# A helical minibinder against cerato-platanin

A phenylalanine on a loop of cerato-platanin, from the fungus Rhodofomes roseus, lay at the centre of this site, flanked by a histidine and a leucine. A 77-residue minibinder was modelled against it. All structures and outcomes here were computed, and none was measured at the bench.

Target sequence: MFPYAYSLLLLAAAATPAIFAQTEVVVYQNLSPNYDVSSTSVSTVTCAALLNPPYKTFGELPYFPYLAGASFISEGGTAECGSCWQLTSANGTINVVLINHADNGFDVGHTAFNDLTDHGAFLYSSVNATATQLDASVCGL

Starting binder: MSFEELEKEIEEVLKKQIDPFKKKFLEKFGGNRYDEILKMPDEEFIKQAKNYLEDVKNRPEILEVLKEVLKEVEKNQ

Computed backbone of the complex, before any changes:
């Protein structure tokens, strides 16, 4: 009979560090194609100095339309500008790049919210999601 | 019925029976925009509903619920 210790060693294979994620609210309040409007000037967002140059409009950003604001983004030039975040809800997972301030949690556009909520943008103004920071290169800034 | 037939039928119901459609739609789909949708001007609701149809055109389970909404609006009128 193979020793019980062999089975325990296989089950105790190195534990990977847990990624700590927080529950955050994700908002799409006004039924407006806000971050989805490709012609919108980047000068309108908190992180404008990071984006121009070289980008002049939202449509020129590499991760358009998965753009977002977050409550922890303050005046432009903060380290969180351009950071990449994975948002996981009960119905979907998206990644967004932070370019702006939001009053609470994360503020996203129509396409991003639909992907997060399995086409819920017309039905829901907000959902809870688990937020996890990713390497910024995933969102292309 | 085809998506194009469903879309045409919904557009005709929205022209004639928008308030019954809003009520039945909210009853079947839920969400947390209930008061906003009920208070929405008709022209804005029609625009948003057409956008929603486009969003879900490849989701047959959702289209079936929309067909149920249509049947129930027509049955009660």
């Amino acid at each position: 009979m193979f020793p019980y210790a062999y089975s325990l060693l296989l089950l105790a294979a190195a534990a990977t560090p847990a990624i700590f994620a927080q529950t955050e609210v994700v908002v799409y309040q006004n039924l407006s194609p806000n971050y989805d409007v490709s012609s919108t000037s980047v000068s309108t967002v908190t992180c404008a100095a990071l984006l121009n140059p070289p980008y002049k409009t939202f449509g020129e950003l590499p991760y358009f339309p998965y753009l977002a604001g977050a409550s922890f983004i303050s005046e432009g030039g903060t380290a969180e500008c351009g950071s990449c975040w994975q948002l996981t809800s009960a119905n979907g997972t998206i990644n967004v790049v932070l370019i702006n301030h939001a009053d609470n949690g994360f503020d996203v556009g129509h396409t991003a919210f639909n992907d997060l909520t399995d086409h819920g943008a017309f039905l829901y103004s907000s959902v809870n999601a688990t937020a996890t920071q990713l390497d910024a290169s995933v969102c292309g800034l | 019925m085809s998506f194009e037939e469903l879309e045409k039928e919904i557009e005709e119901v929205l022209k004639k029976q928008i308030d019954p459609f809003k009520k039945k739609f909210l009853e079947k789909f839920g969400g947390n925009r209930y008061d906003e949708i009920l208070k929405m001007p008709d022209e804005e609701f029609i625009k948003q509903a057409k956008n929603y149809l486009e969003d879900v055109k490849n989701r047959p389970e959702i289209l079936e619920v929309l067909k149920e909404v249509l049947k129930e609006v027509e049955k009660n009128q």

At the start, side chains from three binder helices gathered around the target's Phe122. A binder loop carrying Asn32 and Arg33 ran along target residues Leu123 to Ser125, while the binder's Asp55 and Arg59 reached a polar patch around the target's His119. Each mutant was built on, and compared with, the best design so far, called the working design.

## The aromatic loop and its polar flank

The first mutant combined Asn32Leu, Tyr52Ile and Arg59Lys. Asn32 had hydrogen-bonded to the target's Leu123 and Ser125, Tyr52 had rested on its Phe122, and Arg59 had formed a salt bridge with its Asp118 and contacted His119. The mutant came out far behind in the prediction, with no reliable placement on the target. Losing the amide's hydrogen bonds or the aromatic ring may have contributed.

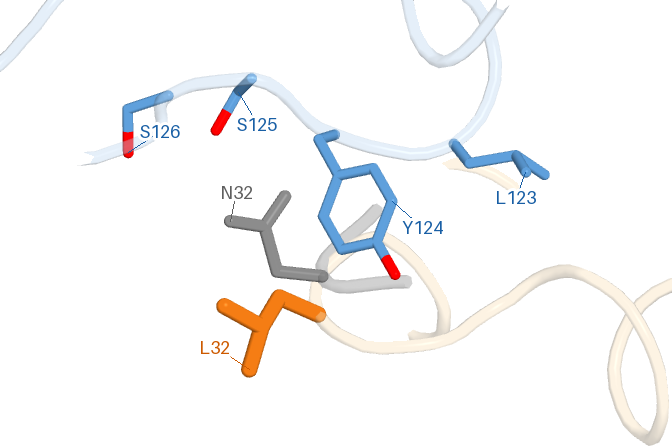
Asn32Leu overlaid on the earlier pose by target Leu123 to Ser126, with the old side chain gray, the new one orange and target residues blue. In every panel, a dashed line is a polar contact in that particular model; the text counts only contacts that most of the models share.

Next came Phe25Gln and Ala49Met. Phe25, on helix 2, had lain against the target's Phe122 and Leu123, while Ala49, on helix 4, had only grazed Phe122. Predicted affinity was much lower. No dependable complex emerged, leaving no contacts to explain why this pair fared poorly.

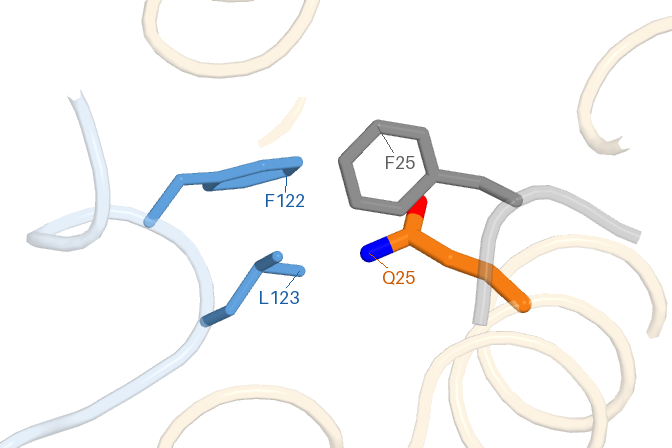
Phe25Gln beside the target's Phe122 and Leu123.

The third mutant brought Phe29Leu, which replaced a helix 2 ring lying on the target's Leu123, together with Ala49Met near its Phe122 and Arg59Lys at the salt bridge to its Asp118. It came out ahead in the prediction, and all three swaps entered the working design. Leu29 still met Leu123, and Met49 only brushed Phe122. Lys59 kept the salt bridge and the packing on His119 but lacked arginine's hydrogen bond to that histidine. The swaps largely preserved the chemistry, and the contacts did not explain the gain.

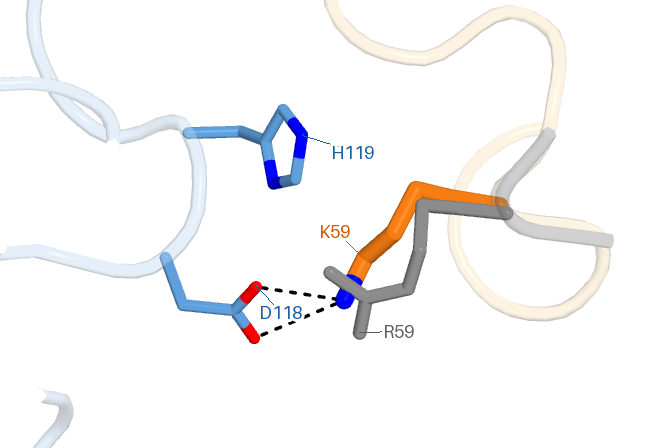
Arg59Lys with the target's Asp118 and His119.

## Helix 4 and its neighbours

Gln48Glu was paired with Asn58Gly. Gln48 had sat against the target's Leu31 and Phe122, whereas Asn58 had no lasting partner. Predicted affinity was far lower. Glu48 retained only Phe122 and Gly58 made no steady contact. Although Asp55 gained packing on the target's His119, hydrogen bonds disappeared from Asn32 to target Ser126, Arg33 to target Gln29 and Asp55 to target His110. A charge beside hydrophobic groups, or a flexible glycine just past the helix, may have unsettled the fit.

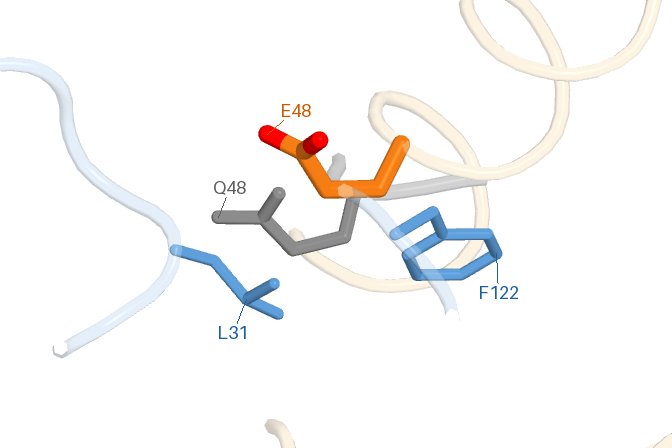
Gln48Glu next to the target's Leu31 and Phe122.

Tyr52Lys and Lys59Val followed. Tyr52 by now covered both Phe122 and Leu123 of the target, and Lys59 engaged its Asp118 and His119. This mutant fell well behind in the prediction and had no credible pose. Lysine lacks a flat face for the phenylalanine and valine cannot form a salt bridge, so either swap could have been costly.

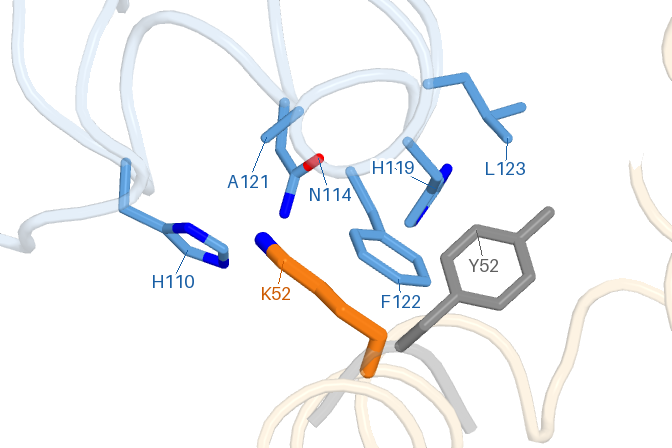
Tyr52Lys overlaid on the earlier pose, with target His110, Asn114, His119 and Ala121 to Leu123.

Met40Gln altered a loop residue lightly touching the target's Leu31 and Phe122, and Val56Ala shortened a helix 4 residue resting on its His119. Together they gave a much lower predicted affinity. The binder's position became uncertain. Both swaps removed hydrophobic surface, which may have supported the binder's fold as well as the interface.

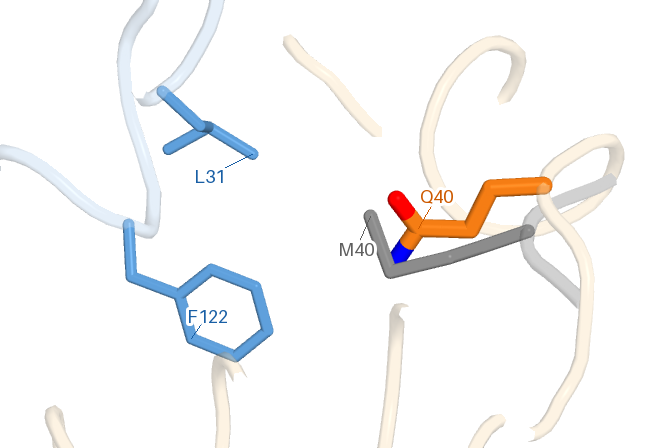
Met40Gln overlaid on the earlier pose near the target's Leu31 and Phe122.

## The backbone-binding loop and the leucine edge

The seventh mutant carried Arg33Gln and Gln48Tyr. Arg33 had hydrogen-bonded to the target backbone at Tyr28, Gln29, Ala121, Leu123 and Tyr124, and Gln48 had packed on the target's Leu31 and Phe122. In the prediction it came out far behind, without a trustworthy complex. Glutamine probably lacked the reach and the donors to tie two target loops together, though the bulky tyrosine may also have interfered.

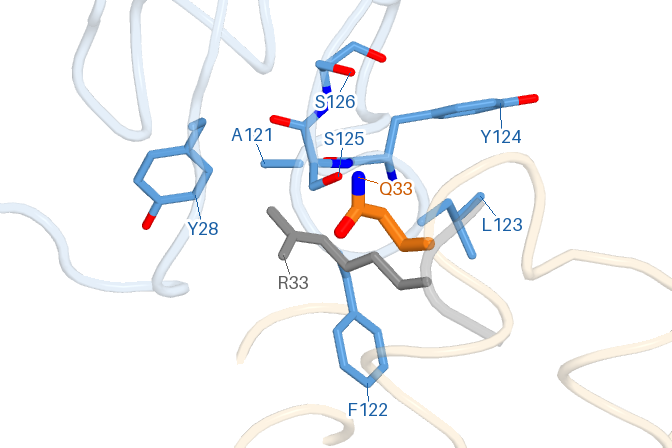
Arg33Gln overlaid on the earlier pose, with target Tyr28 and Ala121 to Ser126.

Phe25Tyr added a hydroxyl to the ring against the target's Phe122 and Leu123, while Asn32Val replaced the residue bonded to its Leu123, Ser125 and Ser126. Predicted affinity was sharply lower, and no pose could be trusted. Valine offers no side-chain hydrogen bonds and suits tight turns less well than asparagine, a plausible cause that the accompanying swap left unproven.

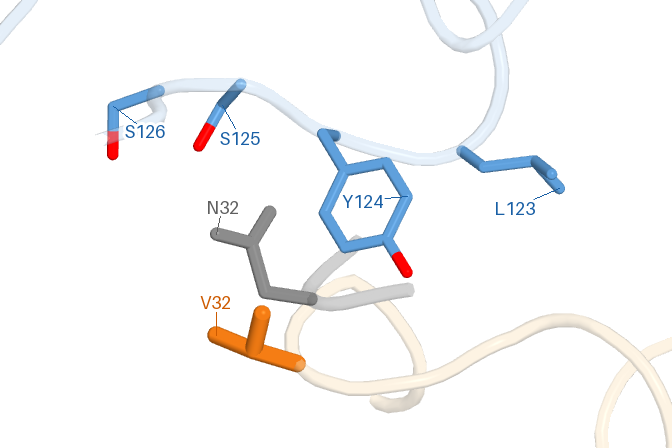
Asn32Val overlaid on the earlier pose along target Leu123 to Ser126.

Leu29Phe restored the original ring at the contact with the target's Leu123, and Gln48Arg changed the residue on its Leu31 and Phe122. The mutant came out behind in the prediction. Both new residues kept those partners, and Arg48 added a hydrogen bond to the Leu31 backbone. However, Asn32 lost its bond to target Ser126 and Asp55 its bond to target His110, suggesting that the larger side chains had shifted the binder.

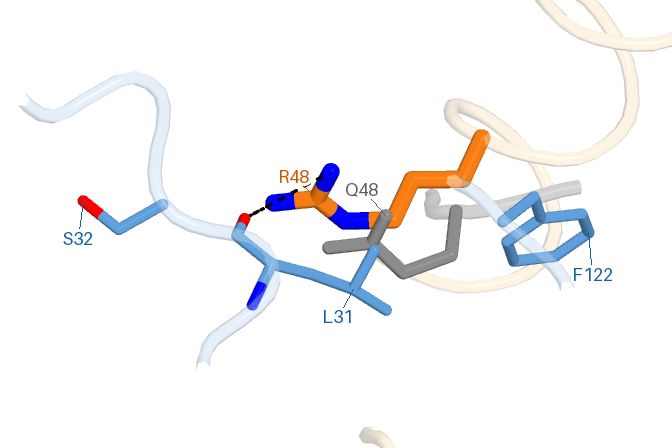
Gln48Arg with the target's Leu31, Ser32 and Phe122.

Asn32Asp and Gln48Glu turned two amides into acids, one bonded along the target's Leu123 to Ser126, the other lying on its Leu31 and Phe122. Predicted affinity was lower. Asp32 preserved the bonds to Leu123 and Ser125 but not Ser126, and Glu48 again let go of Leu31. Aspartate's resemblance to asparagine probably kept the loop seated, though it cannot donate a side-chain hydrogen bond.

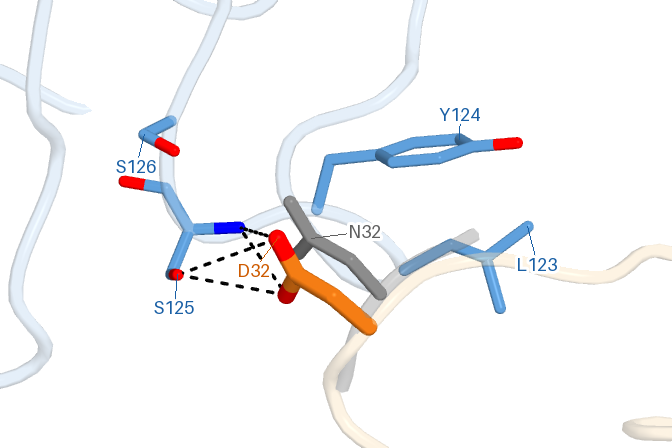
Asn32Asp against the target's Leu123 to Ser126.

## Around the central phenylalanine

Phe45Val and Tyr52Lys replaced two helix 4 rings, both on the target's Phe122, with Tyr52 also reaching its Leu123. The prediction put this mutant far behind. It had no convincing placement, probably because much of the hydrophobic cradle for Phe122 was gone.

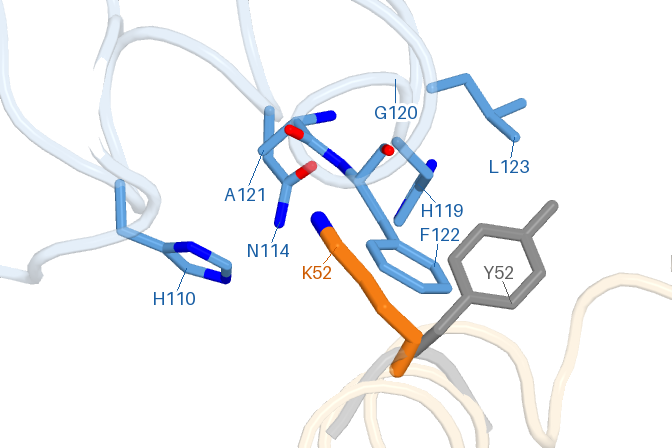
Tyr52Lys overlaid on the earlier pose, with target His110, Asn114 and His119 to Leu123.

Gln48Glu returned with Tyr52Phe, changing the residues that spanned the target's Leu31, Phe122 and Leu123. Predicted affinity was much lower. Each new side chain held only Phe122. Arg33 lost its contacts with target Gln29 and Leu31, and Asp55 exchanged its bond to target His110 for packing on His119. Glu48 had parted from Leu31 in every mutant carrying it, which made the charge a suspect, but the missing tyrosine hydroxyl could also have mattered.

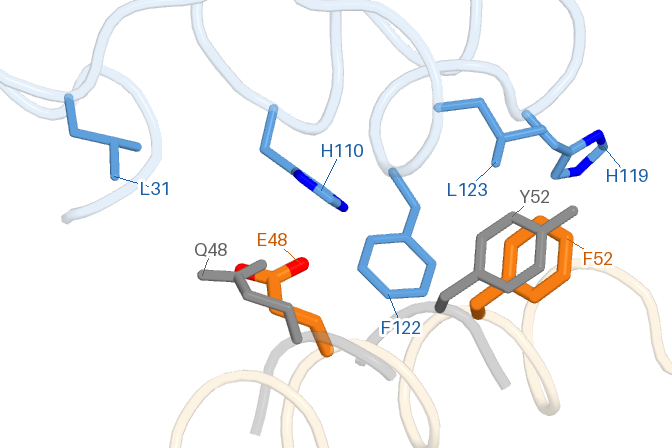
Tyr52Phe and Gln48Glu with target Leu31, His110, His119, Phe122 and Leu123.

The thirteenth mutant joined Phe25Gln, at the ring on the target's Phe122 and Leu123, with Asn51Ile, at a helix 4 position lacking any steady target contact. It came out ahead in the prediction and became the working design. Gln25 only skimmed the ring's former partners, and Ile51 just reached the target's His110, too little to explain the gain. Phe25Gln had also been in the second mutant, so its effect apparently depended on the surrounding sequence.

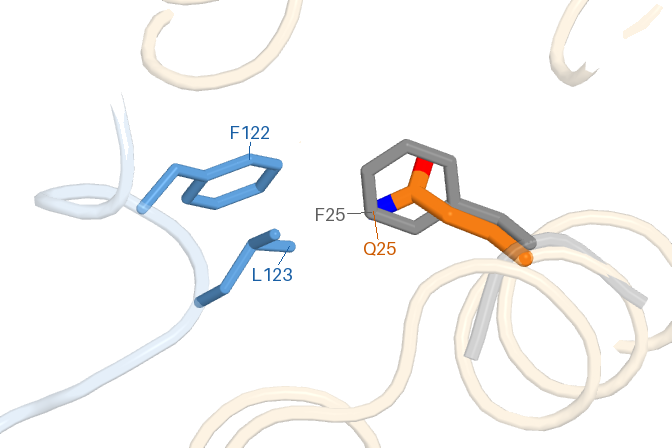
Phe25Gln near the target's Phe122 and Leu123.

## The rim and the polar contacts

Gln25Val, Asn32Leu and Asp55Gln were tried together. Gln25 had grazed the target's Phe122 and Leu123, Asn32 had bonded along its Leu123 to Ser126, and Asp55 had hydrogen-bonded to its His110 and Asn114. Predicted affinity was far lower, with no reliable pose. Disturbing polar anchors on both sides of the site was the likely cause.

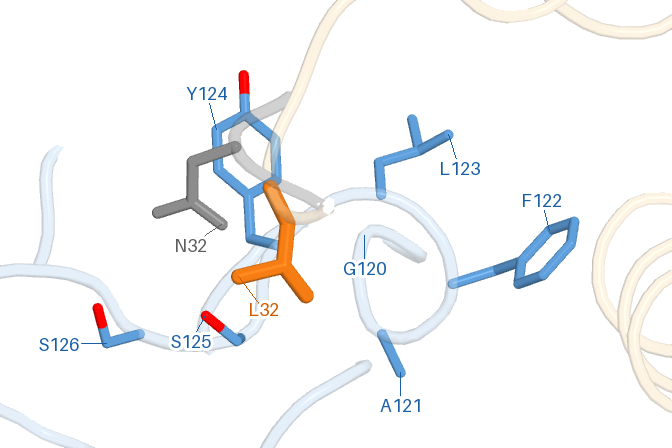
Asn32Leu overlaid on the earlier pose beside target Gly120 to Ser126.

Another mutant combined Glu36Phe, Gln48His and Val56Thr. Glu36, on helix 3, had brushed the target's Leu31, Gln48 had packed on its Leu31 and Phe122, and Val56 now lay only lightly against its His119. This one trailed far behind in the prediction and found no secure placement. Rigid rings may have crowded Leu31, or threonine may have weakened the helix.

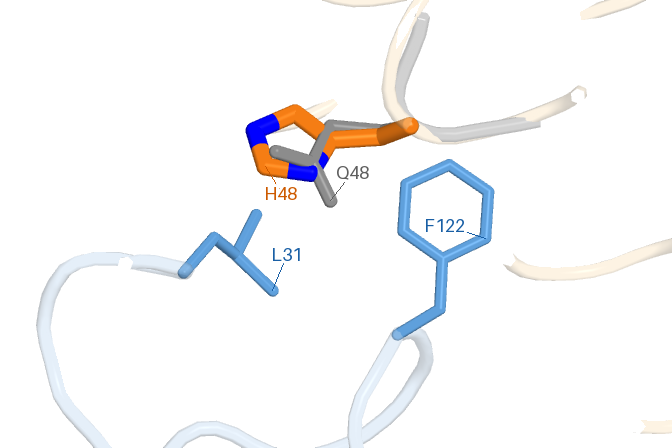
Gln48His overlaid on the earlier pose by the target's Leu31 and Phe122.

Gly31Asp changed a binder loop residue just touching the target's Leu123 and Tyr124, while Ile37Phe and Met49Val changed marginal neighbours of its Phe122. Predicted affinity was markedly lower, and the complex was uncertain. Such faint contacts explained little, but glycine may have allowed the turn that presented Asn32 and Arg33, and the other swaps may have disturbed the binder's core.

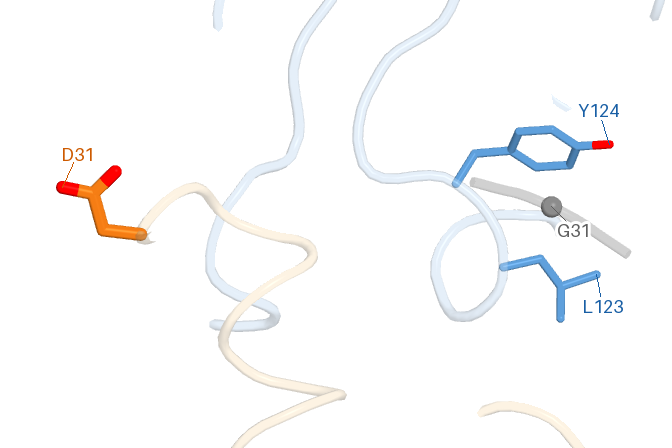
Gly31Asp overlaid on the earlier pose near the target's Leu123 and Tyr124.

Glu36Arg and Ile51Leu altered residues that had only grazed the target, at Leu31 and His110 respectively. The mutant came out behind in the prediction. Arg36 packed on Leu31 and hydrogen-bonded to the target backbone at Gln29 and Asn30, but Leu51 had no steady contact and Tyr52 slipped off the target's Leu123. The additions at the rim apparently did not make up for losses nearer the centre.

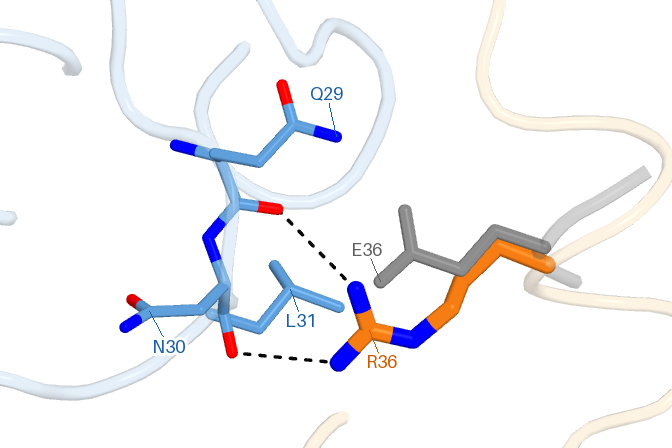
Glu36Arg with the target's Gln29, Asn30 and Leu31.

Gln25Met was combined with Tyr52Ile. Both old residues had met the target's Phe122 and Leu123, Gln25 faintly and Tyr52 closely. Predicted affinity was much lower. Met25 and Ile52 each packed on Phe122 alone, and Asn32 lost its bond to target Ser126. Isoleucine was probably too short to bridge the two hydrophobic residues as tyrosine had.

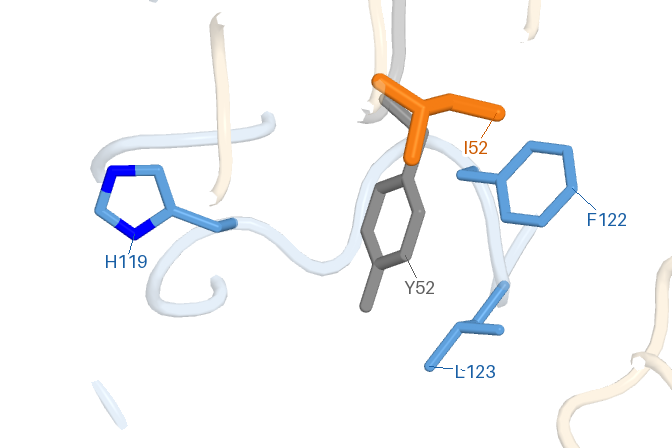
Tyr52Ile with the target's His119, Phe122 and Leu123.

## The complex and its requirements

The best design overall was the thirteenth mutant, carrying Phe25Gln, Phe29Leu, Ala49Met, Asn51Ile and Arg59Lys. Its predicted affinity was far higher than that of the starting binder, and its interface was modelled with confidence.

Final binder: MSFEELEKEIEEVLKKQIDPFKKKQLEKLGGNRYDEILKMPDEEFIKQMKIYLEDVKNKPEILEVLKEVLKEVEKNQ

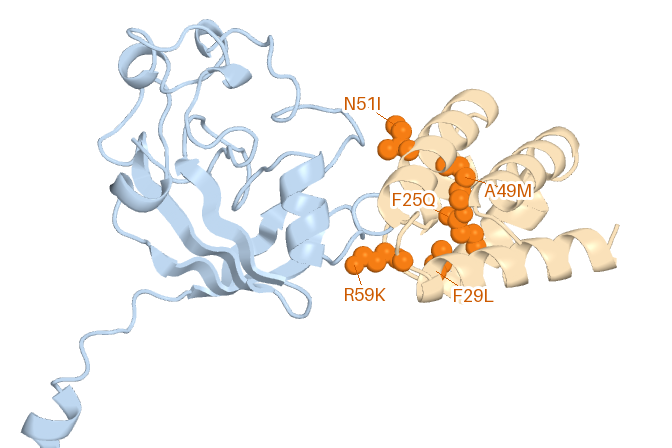
The whole final complex, with the target pale blue, the binder pale orange and side chains that differ from the start as orange spheres.

Because swaps always came in groups, the preferences at single positions remained inferences. The predictions favored a hydrophobic cradle for the target's Phe122 and Leu123, built from aromatic Phe45 and Tyr52 and aliphatic Leu29, with neutral Gln48 extending it to the target's Leu31. They also favored a small amide at binder position 32 and a long hydrogen-bond donor, arginine, at 33, both gripping exposed target backbone. On the other flank, Asp55 suited the target's His110 and Asn114. Lys59 lay on the target's His119, although its salt bridge to Asp118 was not evident in the final model.

The predictions disfavored mutants with a hydrophobic residue at binder position 32, an acid at 48, or any tested replacement for Tyr52, and extra contacts at the rim did not guarantee a higher predicted affinity. They favored keeping the cradle and its polar anchors intact while varying lightly engaged positions around them.